The target is an HTH merR-type domain-containing protein from bacteria, and the sequence shown may be just one domain of it.

Target: MAISGNPRMMAHDIARGLTNVTPASLKKYTPQDLKVLVNNLQIVLREIRGKQTPQGDLMALKQRNQHLQHINQAITIITNYAKKRKIQL

Starting binder, a nanobody (VHH) of 119 residues: QVQLQESGGGLVQAGGSLRLSCAASGSISSIIEMGWYRQAPGKLRELVAAIGKFVFDNYADSVKGRFTISRDNAKNTVYLQMNSLKAEDTAVYYCNALIQTRSGVGDYWGQGTQVTVSS

Backbone model:
């Protein structure tokens, strides 16, 4: 498994922009690894969406939206990769 | 500008059913995910159910088997079918949409609709 042993932490790192997901990086992942990663990305995304950002804190809002965008981009890359290879997630 | 229109809340007896609807309109490039959150008095807002382009629908454990989320992509509308309602389901239910716009990804929230389950 190419995931570092804590897929939830990897999902958080992706949200923060500390780890990039690319088609090249996904070649080493098994179909089960992709499923686990997508599942954890969705969980983290929904945790972030469930938190309220203090009104008037524009920096917190911008950071939150950047994290959401990073996760959305990663899920899109993974699902497109799986689709091209006919991997069911 | 994105607008969310909610409907379907109200008062219902325990064991009854309600169906919530939420339609998104306005300047939308794509809808990433839509869903429902709820907040009871004195409690934090919690996810109830969400549906979108992700691999699976997500349900709170407390509603699994009783609530069903569904989607009409042509109308940018999601539905929450709530069956076997319990007093614990009493809350304000908020529609939420995560939407891709030209300026990036952003969240949008409805005004909320009250669901009250009487014994």
């Amino acid at each position: 498994m190419a995931i570092s042993g804590n897929p939830r932490m990897m999902a958080h790192d992706i949200a923060r922009g500390l780890t990039n997901v690319t088609p090249a990086s996904l070649k080493k992942y098994t179909p089960q690894d992709l499923k686990v990663l997508v599942n954890n990305l969705q969980i983290v995304l929904r945790e972030i969406r469930g938190k309220q950002t203090p009104q008037g804190d524009l920096m917190a809002l911008k950071q939150r939206n950047q994290h959401l965008q990073h996760i959305n981009q990663a899920i899109t890359i993974i699902t497109n990769y799986a689709k091209k290879r006919k991997i069911q997630l | 500008q994105v607008q969310l229109q909610e409907s379907g809340g109200g008062l219902v007896q325990a064991g009854g059913s309600l169906r919530l609807s939420c339609a998104a309109s306005g300047s939308i490039s794509s809808i990433i995910e839509m869903g429902w959150y709820r907040q009871a008095p004195g409690k934090l807002r919690e996810l109830v159910a969400a549906i979108g382009k992700f691999v699976f629908d997500n349900y709170a454990d407390s509603v699994k088997g009783r609530f069903t989320i569904s989607r009409d992509n042509a109308k940018n509308t999601v539905y929450l079918q709530m069956n076997s309602l319990k007093a614990e389901d009493t809350a304000v239910y908020y529609c939420n949409a995560l939407i891709q716009t030209r300026s990036g990804v952003g969240d949008y929230w409805g005004q909320g609709t009250q669901v009250t389950v009487s014994s």

The starting design has no reliably modelled way of sitting on the target, and it is the current lead until another design beats it. Every structure and every effect on binding here is a computational prediction, not a measurement. Residues are numbered sequentially along each chain, not by an antibody scheme, and substitutions are always in the binder.

Q: Is E33H, in CDR1, predicted to help or harm binding?

A: Harm it. Histidine replaces a negative charge with a mostly neutral ring. That charge may be useful, but neither version settles on the target, so no contact can confirm it.

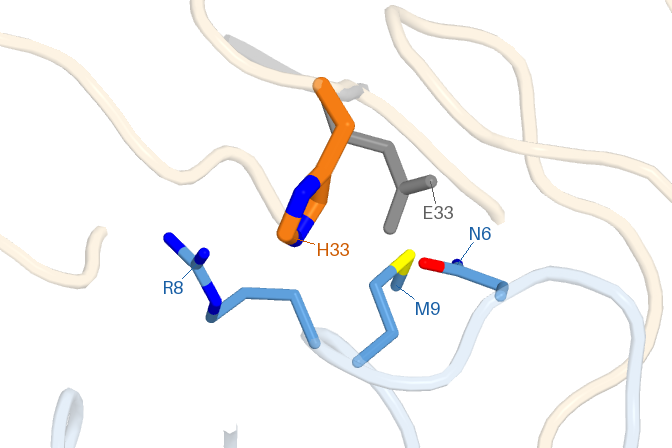
E33H near target N6, R8 and M9, with the old binder laid onto the new pose, the old side chain gray, the new one orange and target residues blue. These views use one predicted model apiece and draw its polar contacts as dashes; the description keeps to bonds found in a majority of the models.

Q: Going by the predictions, should I32V/L98I/D107K be avoided?

A: Yes, modelled binding drops. Two modest changes of hydrophobic shape, in CDR1 and CDR3, accompany a charge reversal in CDR3. The reversal is the most drastic chemically, but the three are not separated and the pose stays uncertain.

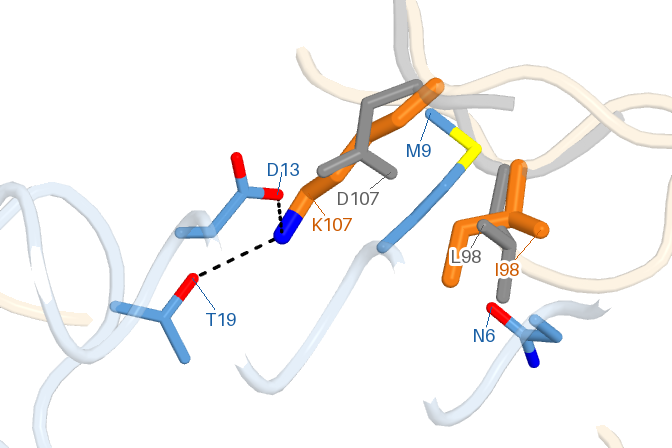
D107K and L98I near target N6, M9, D13 and T19, with the old binder laid onto the new pose.

Q: A50Y/N58D/N96D would impair recognition of the target. True?

A: Not true; predicted recognition stays about steady. CDR2 gains an aromatic ring and an acid, and CDR3 gains another acid. The binder still finds no dependable placement, so this says little about any one position.

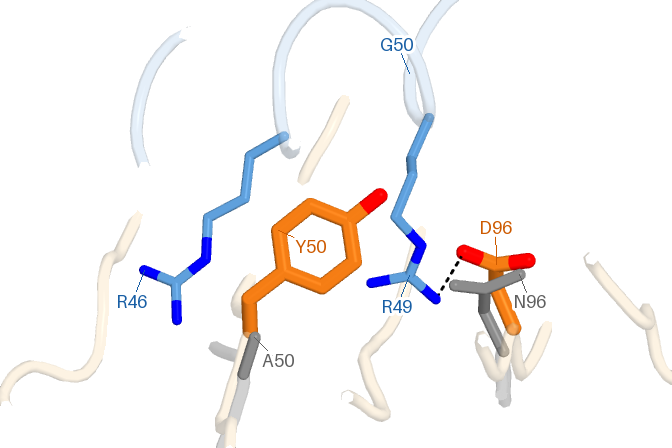
A50Y and N96D beside target R46, R49 and G50.

Q: If the F54W variant were built, would it be expected to beat the current lead?

A: Probably not; they would be about even. A larger aromatic side chain in CDR2 offers more surface for packing, yet the pose remains unresolved.

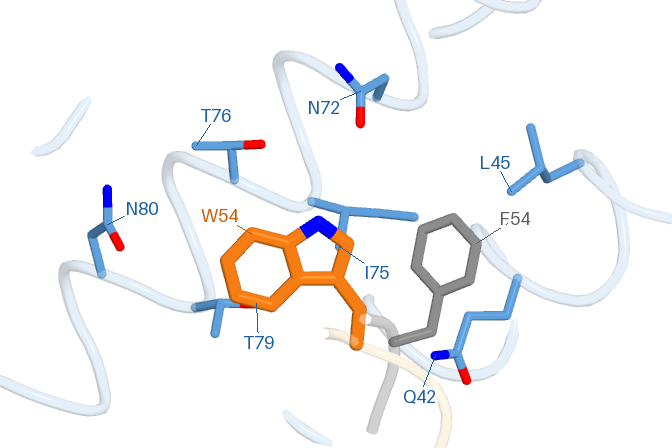
F54W among target Q42, L45, N72, I75, T76, T79 and N80.

Q: Is the binder predicted to bind better or worse after K53W?

A: Worse, apparently. A flexible, positive CDR2 side chain becomes a bulky ring system. The bulk may be hard to accommodate, though there are no trustworthy contacts to check this against.

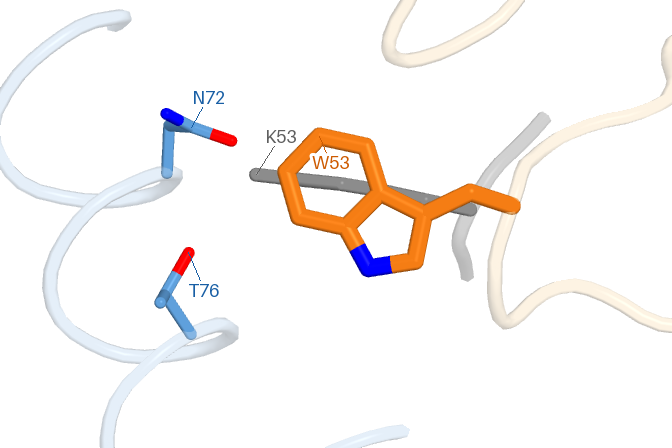
K53W near target N72 and T76.

Q: How does N58S/L98E/D107E stack up against the current lead on computed binding?

A: Behind it. Position 58 in CDR2 shrinks, while in CDR3 a leucine becomes charged and an acid grows longer. Losing a hydrophobic side chain could be costly, but with three substitutions and no settled pose, that is a guess.

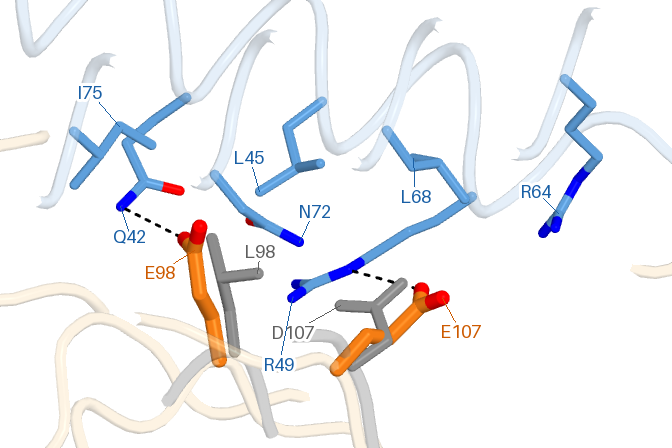
L98E and D107E among target Q42, L45, R49, R64, L68, N72 and I75, with the old binder laid onto the new pose.

Q: Does F54T help or harm predicted binding?

A: Neither, really. A small polar side chain at this CDR2 position fares about as well as phenylalanine or tryptophan. While the binder lacks a defined pose, size here seems to matter little.

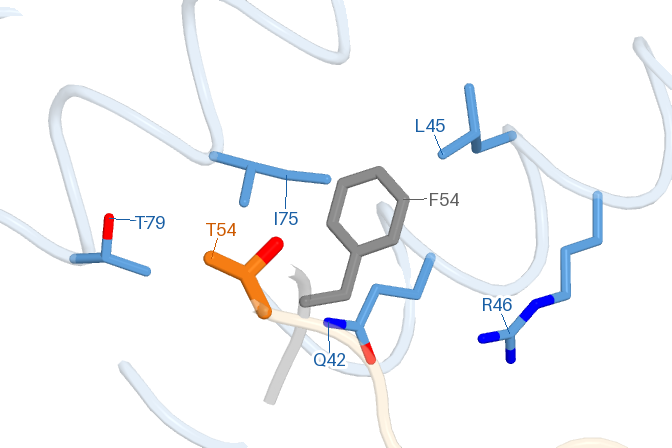
F54T near target Q42, L45, R46, I75 and T79.

Q: Is V105Y a substitution to avoid?

A: Yes, binding is expected to drop. A compact, branched CDR3 residue becomes a large aromatic one with a hydroxyl. The placement is too uncertain for contacts to explain the decline.

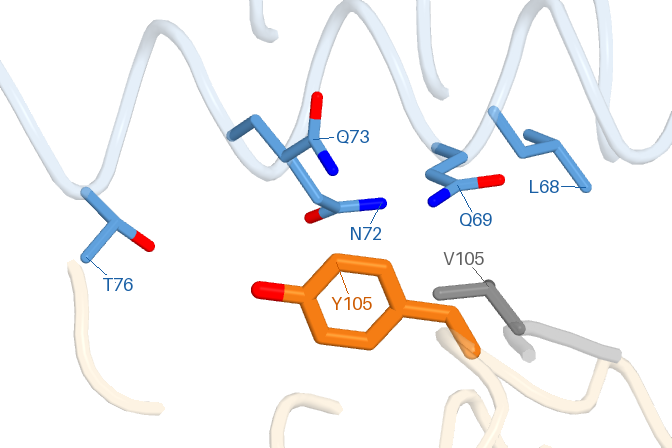
V105Y beside target L68, Q69, N72, Q73 and T76.

Q: E33Y/F56T/N96E would weaken recognition of the target. Do the predictions agree?

A: They do; recognition is predicted to suffer. All three CDRs change, and no reliable pose emerges. As with E33H, the acid at binder position 33 is gone, which is suggestive, but the other two substitutions could be responsible.

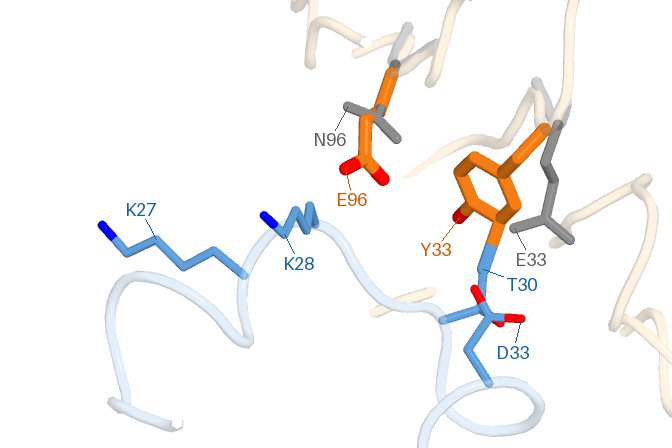
E33Y and N96E near target K27, K28, T30 and D33, with the old binder laid onto the new pose.

Q: Would F54D/V55P/F56L, once built, be expected to outdo the current lead?

A: Probably not; it would fall short. CDR2 loses two aromatic rings and gains a charge and a backbone-restricting proline. With the pose still undetermined, no particular contact can be blamed.

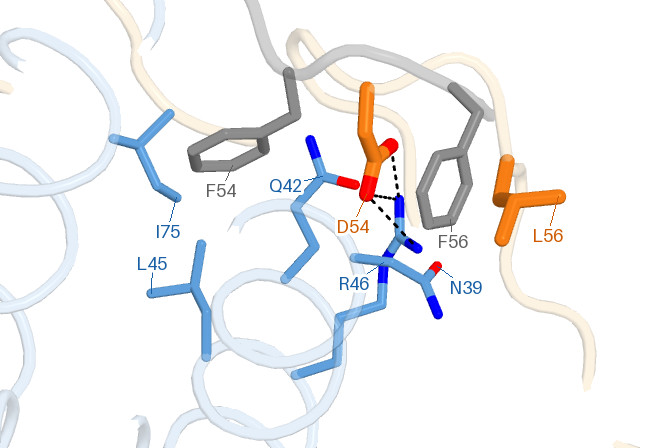
F54D and F56L near target N39, Q42, L45, R46 and I75.

Q: Would modelled binding be better or worse after F56L alone?

A: Neither, it should be similar. Leucine keeps this CDR2 position hydrophobic, and the placement is no clearer. The previous design's decline therefore probably involves F54D, V55P or the combination.

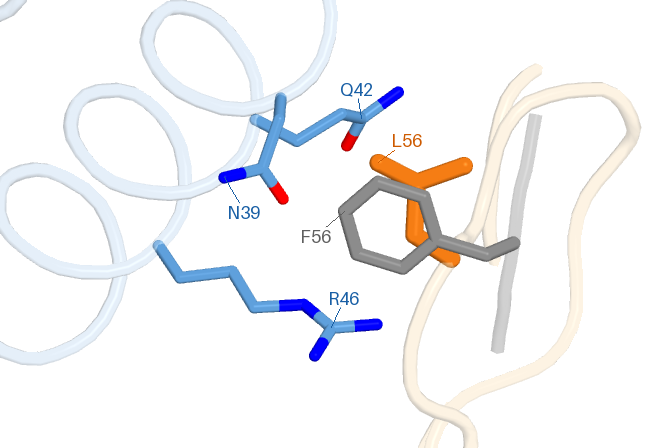
F56L beside target N39, Q42 and R46.

Q: Where does K53S/F56P/N58A stand against the current lead on predicted binding?

A: Behind it. Three CDR2 side chains shrink, and proline constrains the backbone at position 56. The loop may lose useful surface or shape, but again there is no firm pose to consult.

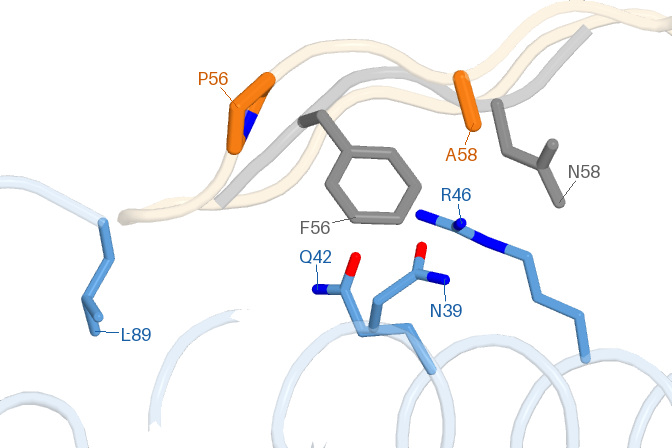
F56P and N58A near target N39, Q42, R46 and L89.

Q: Is K53G/V55A/G106R predicted to help or harm binding?

A: Help, by a large margin, and this design becomes the current lead. The binder now takes a defined pose, yet G53 and A55 in CDR2 and R106 in CDR3 make no consistent contact with the target.

The effect may be indirect. Trimming CDR2 could relieve crowding, and moving a glycine could change the shapes the loops can adopt. None of the three is tested alone, so the credit belongs to the set.

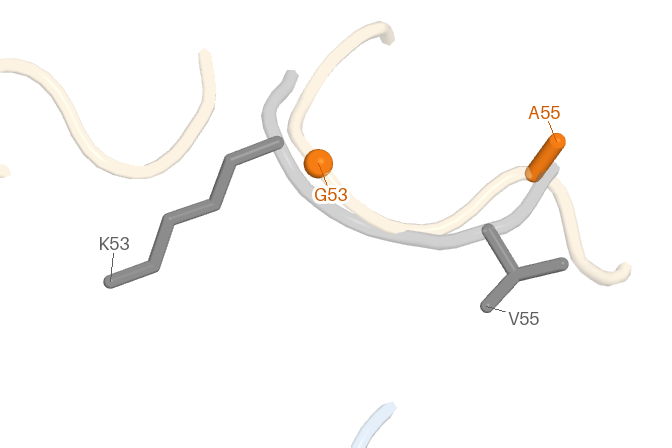
V55A and K53G, with the old binder laid onto the new pose and no target residue close enough to be drawn.

Q: Do the predictions say to avoid G104V?

A: Yes, computed binding falls. G104 in CDR3 just grazes target Q69, and valine makes no lasting contact. The backbone of binder S103 gains a hydrogen bond to Q69. However, binder N58 and the backbone of binder D57 both lose hydrogen bonds to target R46, with N58 packing against it instead.

Valine allows fewer backbone shapes than glycine, so it may shift the loop and, with it, the wider interface. The current lead keeps G104.

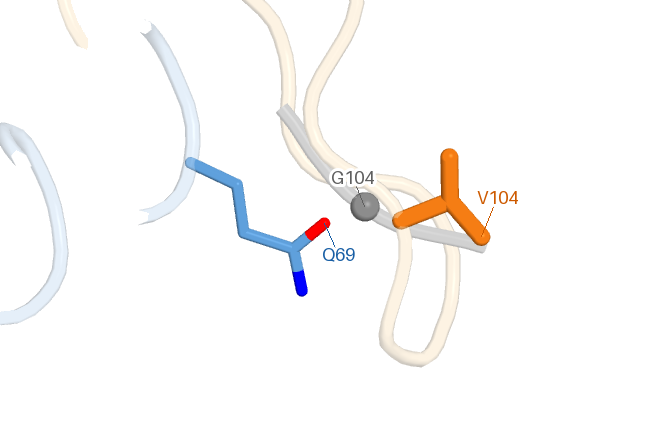
G104V beside target Q69.

Q: E33D would impair recognition of the target. True?

A: Not true; predicted recognition improves, and E33D joins the current lead. Both acids at this CDR1 position form salt bridges with target R46 and R49 and pack against R49. The differences lie elsewhere: binder A50 and N58 now pack against R46, and framework W109 against target G50, while the backbone hydrogen bond from binder D57 to R46 is lost.

Aspartate is one carbon shorter, so it plausibly draws the surfaces closer while keeping the charge pairing. That pairing may also be why the earlier designs with histidine or tyrosine here fall behind, although their own poses are uncertain.

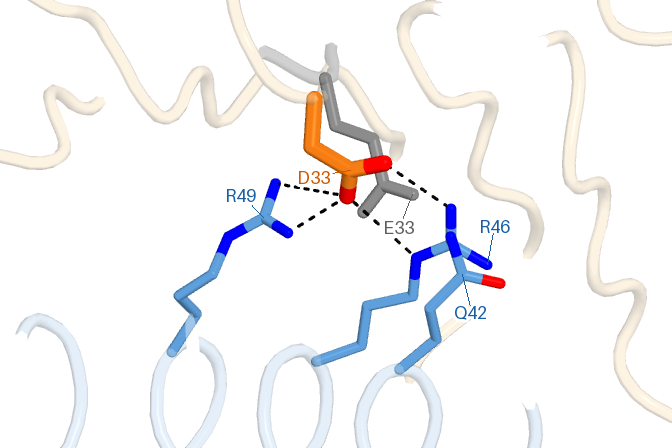
E33D with target Q42, R46 and R49.

Q: If N58E were built, would it be expected to beat the current lead?

A: Most likely, yes, and it becomes the current lead. In CDR2, N58 hydrogen-bonds to target R46 and packs against it. Glutamate keeps the packing and forms a salt bridge, while binder F56 gains packing against target N39 and I43.

A second acid probably suits this arginine-rich patch. The earlier N58D brings no gain, but it comes with two other substitutions in a binder without a settled pose, so it cannot tell us whether length matters as well as charge.

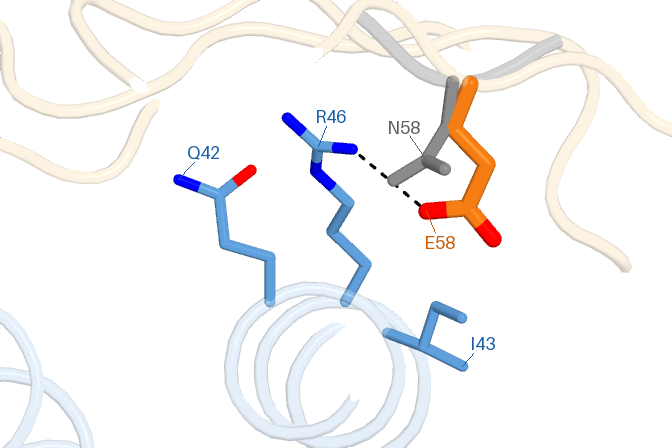
N58E with target Q42, I43 and R46.

Q: Is the binder predicted to bind better or worse after A55P?

A: Neither, it should be similar. In the current lead, A55 in CDR2 has come to rest against target Q42. Proline gives that up and only brushes target L89, but binder F54 picks up packing against Q42. The exchange may roughly cancel out, and A55 stays.

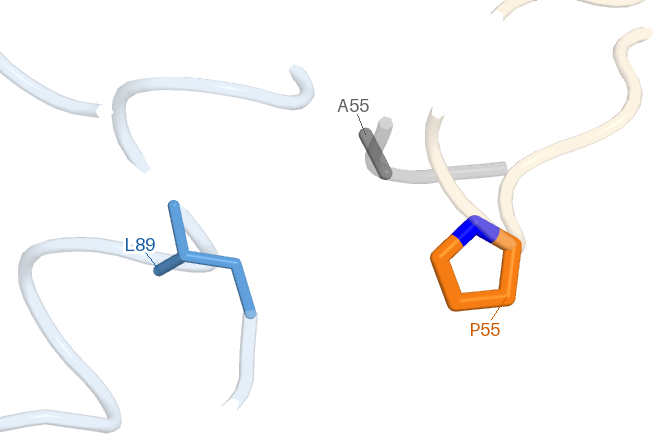
A55P near target L89, with the old binder laid onto the new pose.

The best design overall carries E33D/K53G/V55A/N58E/G106R. It is predicted to bind far better than the starting design, and its interface is modelled with confidence.

Final sequence: QVQLQESGGGLVQAGGSLRLSCAASGSISSIIDMGWYRQAPGKLRELVAAIGGFAFDEYADSVKGRFTISRDNAKNTVYLQMNSLKAEDTAVYYCNALIQTRSGVRDYWGQGTQVTVSS

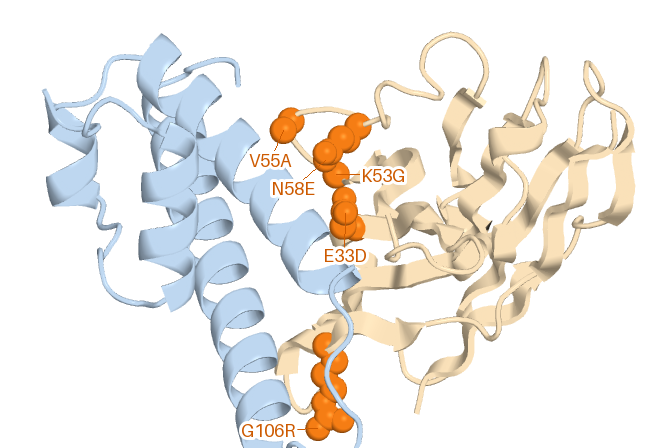
The whole final complex, with the target pale blue, the binder pale orange and the side chains that differ from the start as orange spheres.

The predictions favor a binder built around two helical arginines of the target, R46 and R49. They favor a short acid at binder position 33, bridging both, and glutamate at 58, pairing with R46. Binder A50 packs against R46, whose backbone hydrogen-bonds to framework Y37. Binder N96 hydrogen-bonds to R49, and binder D107 lies against R49 while forming a salt bridge with target R64.

Hydrophobic side chains surround this charged center. Binder F56 packs against target N39 and I43, F54 against T79, A55 against Q42, and L98 against L45 and R49. The framework contributes too: binder Y37 and W109 cover target G50, and binder Q39 and R45 meet target Q52. The backbone of binder V105 hydrogen-bonds to target Q69. These supporting contacts describe the final model, and most are not individually shown to be necessary.

In the loops, the predictions favor keeping G53, A55 and R106 as a set, with proline tolerated at 55, and leaving glycine at 104. They disfavor valine at 104 and, on the weaker evidence of designs without a settled pose, losing the acid at 33 or placing large aromatics at 53 or 105.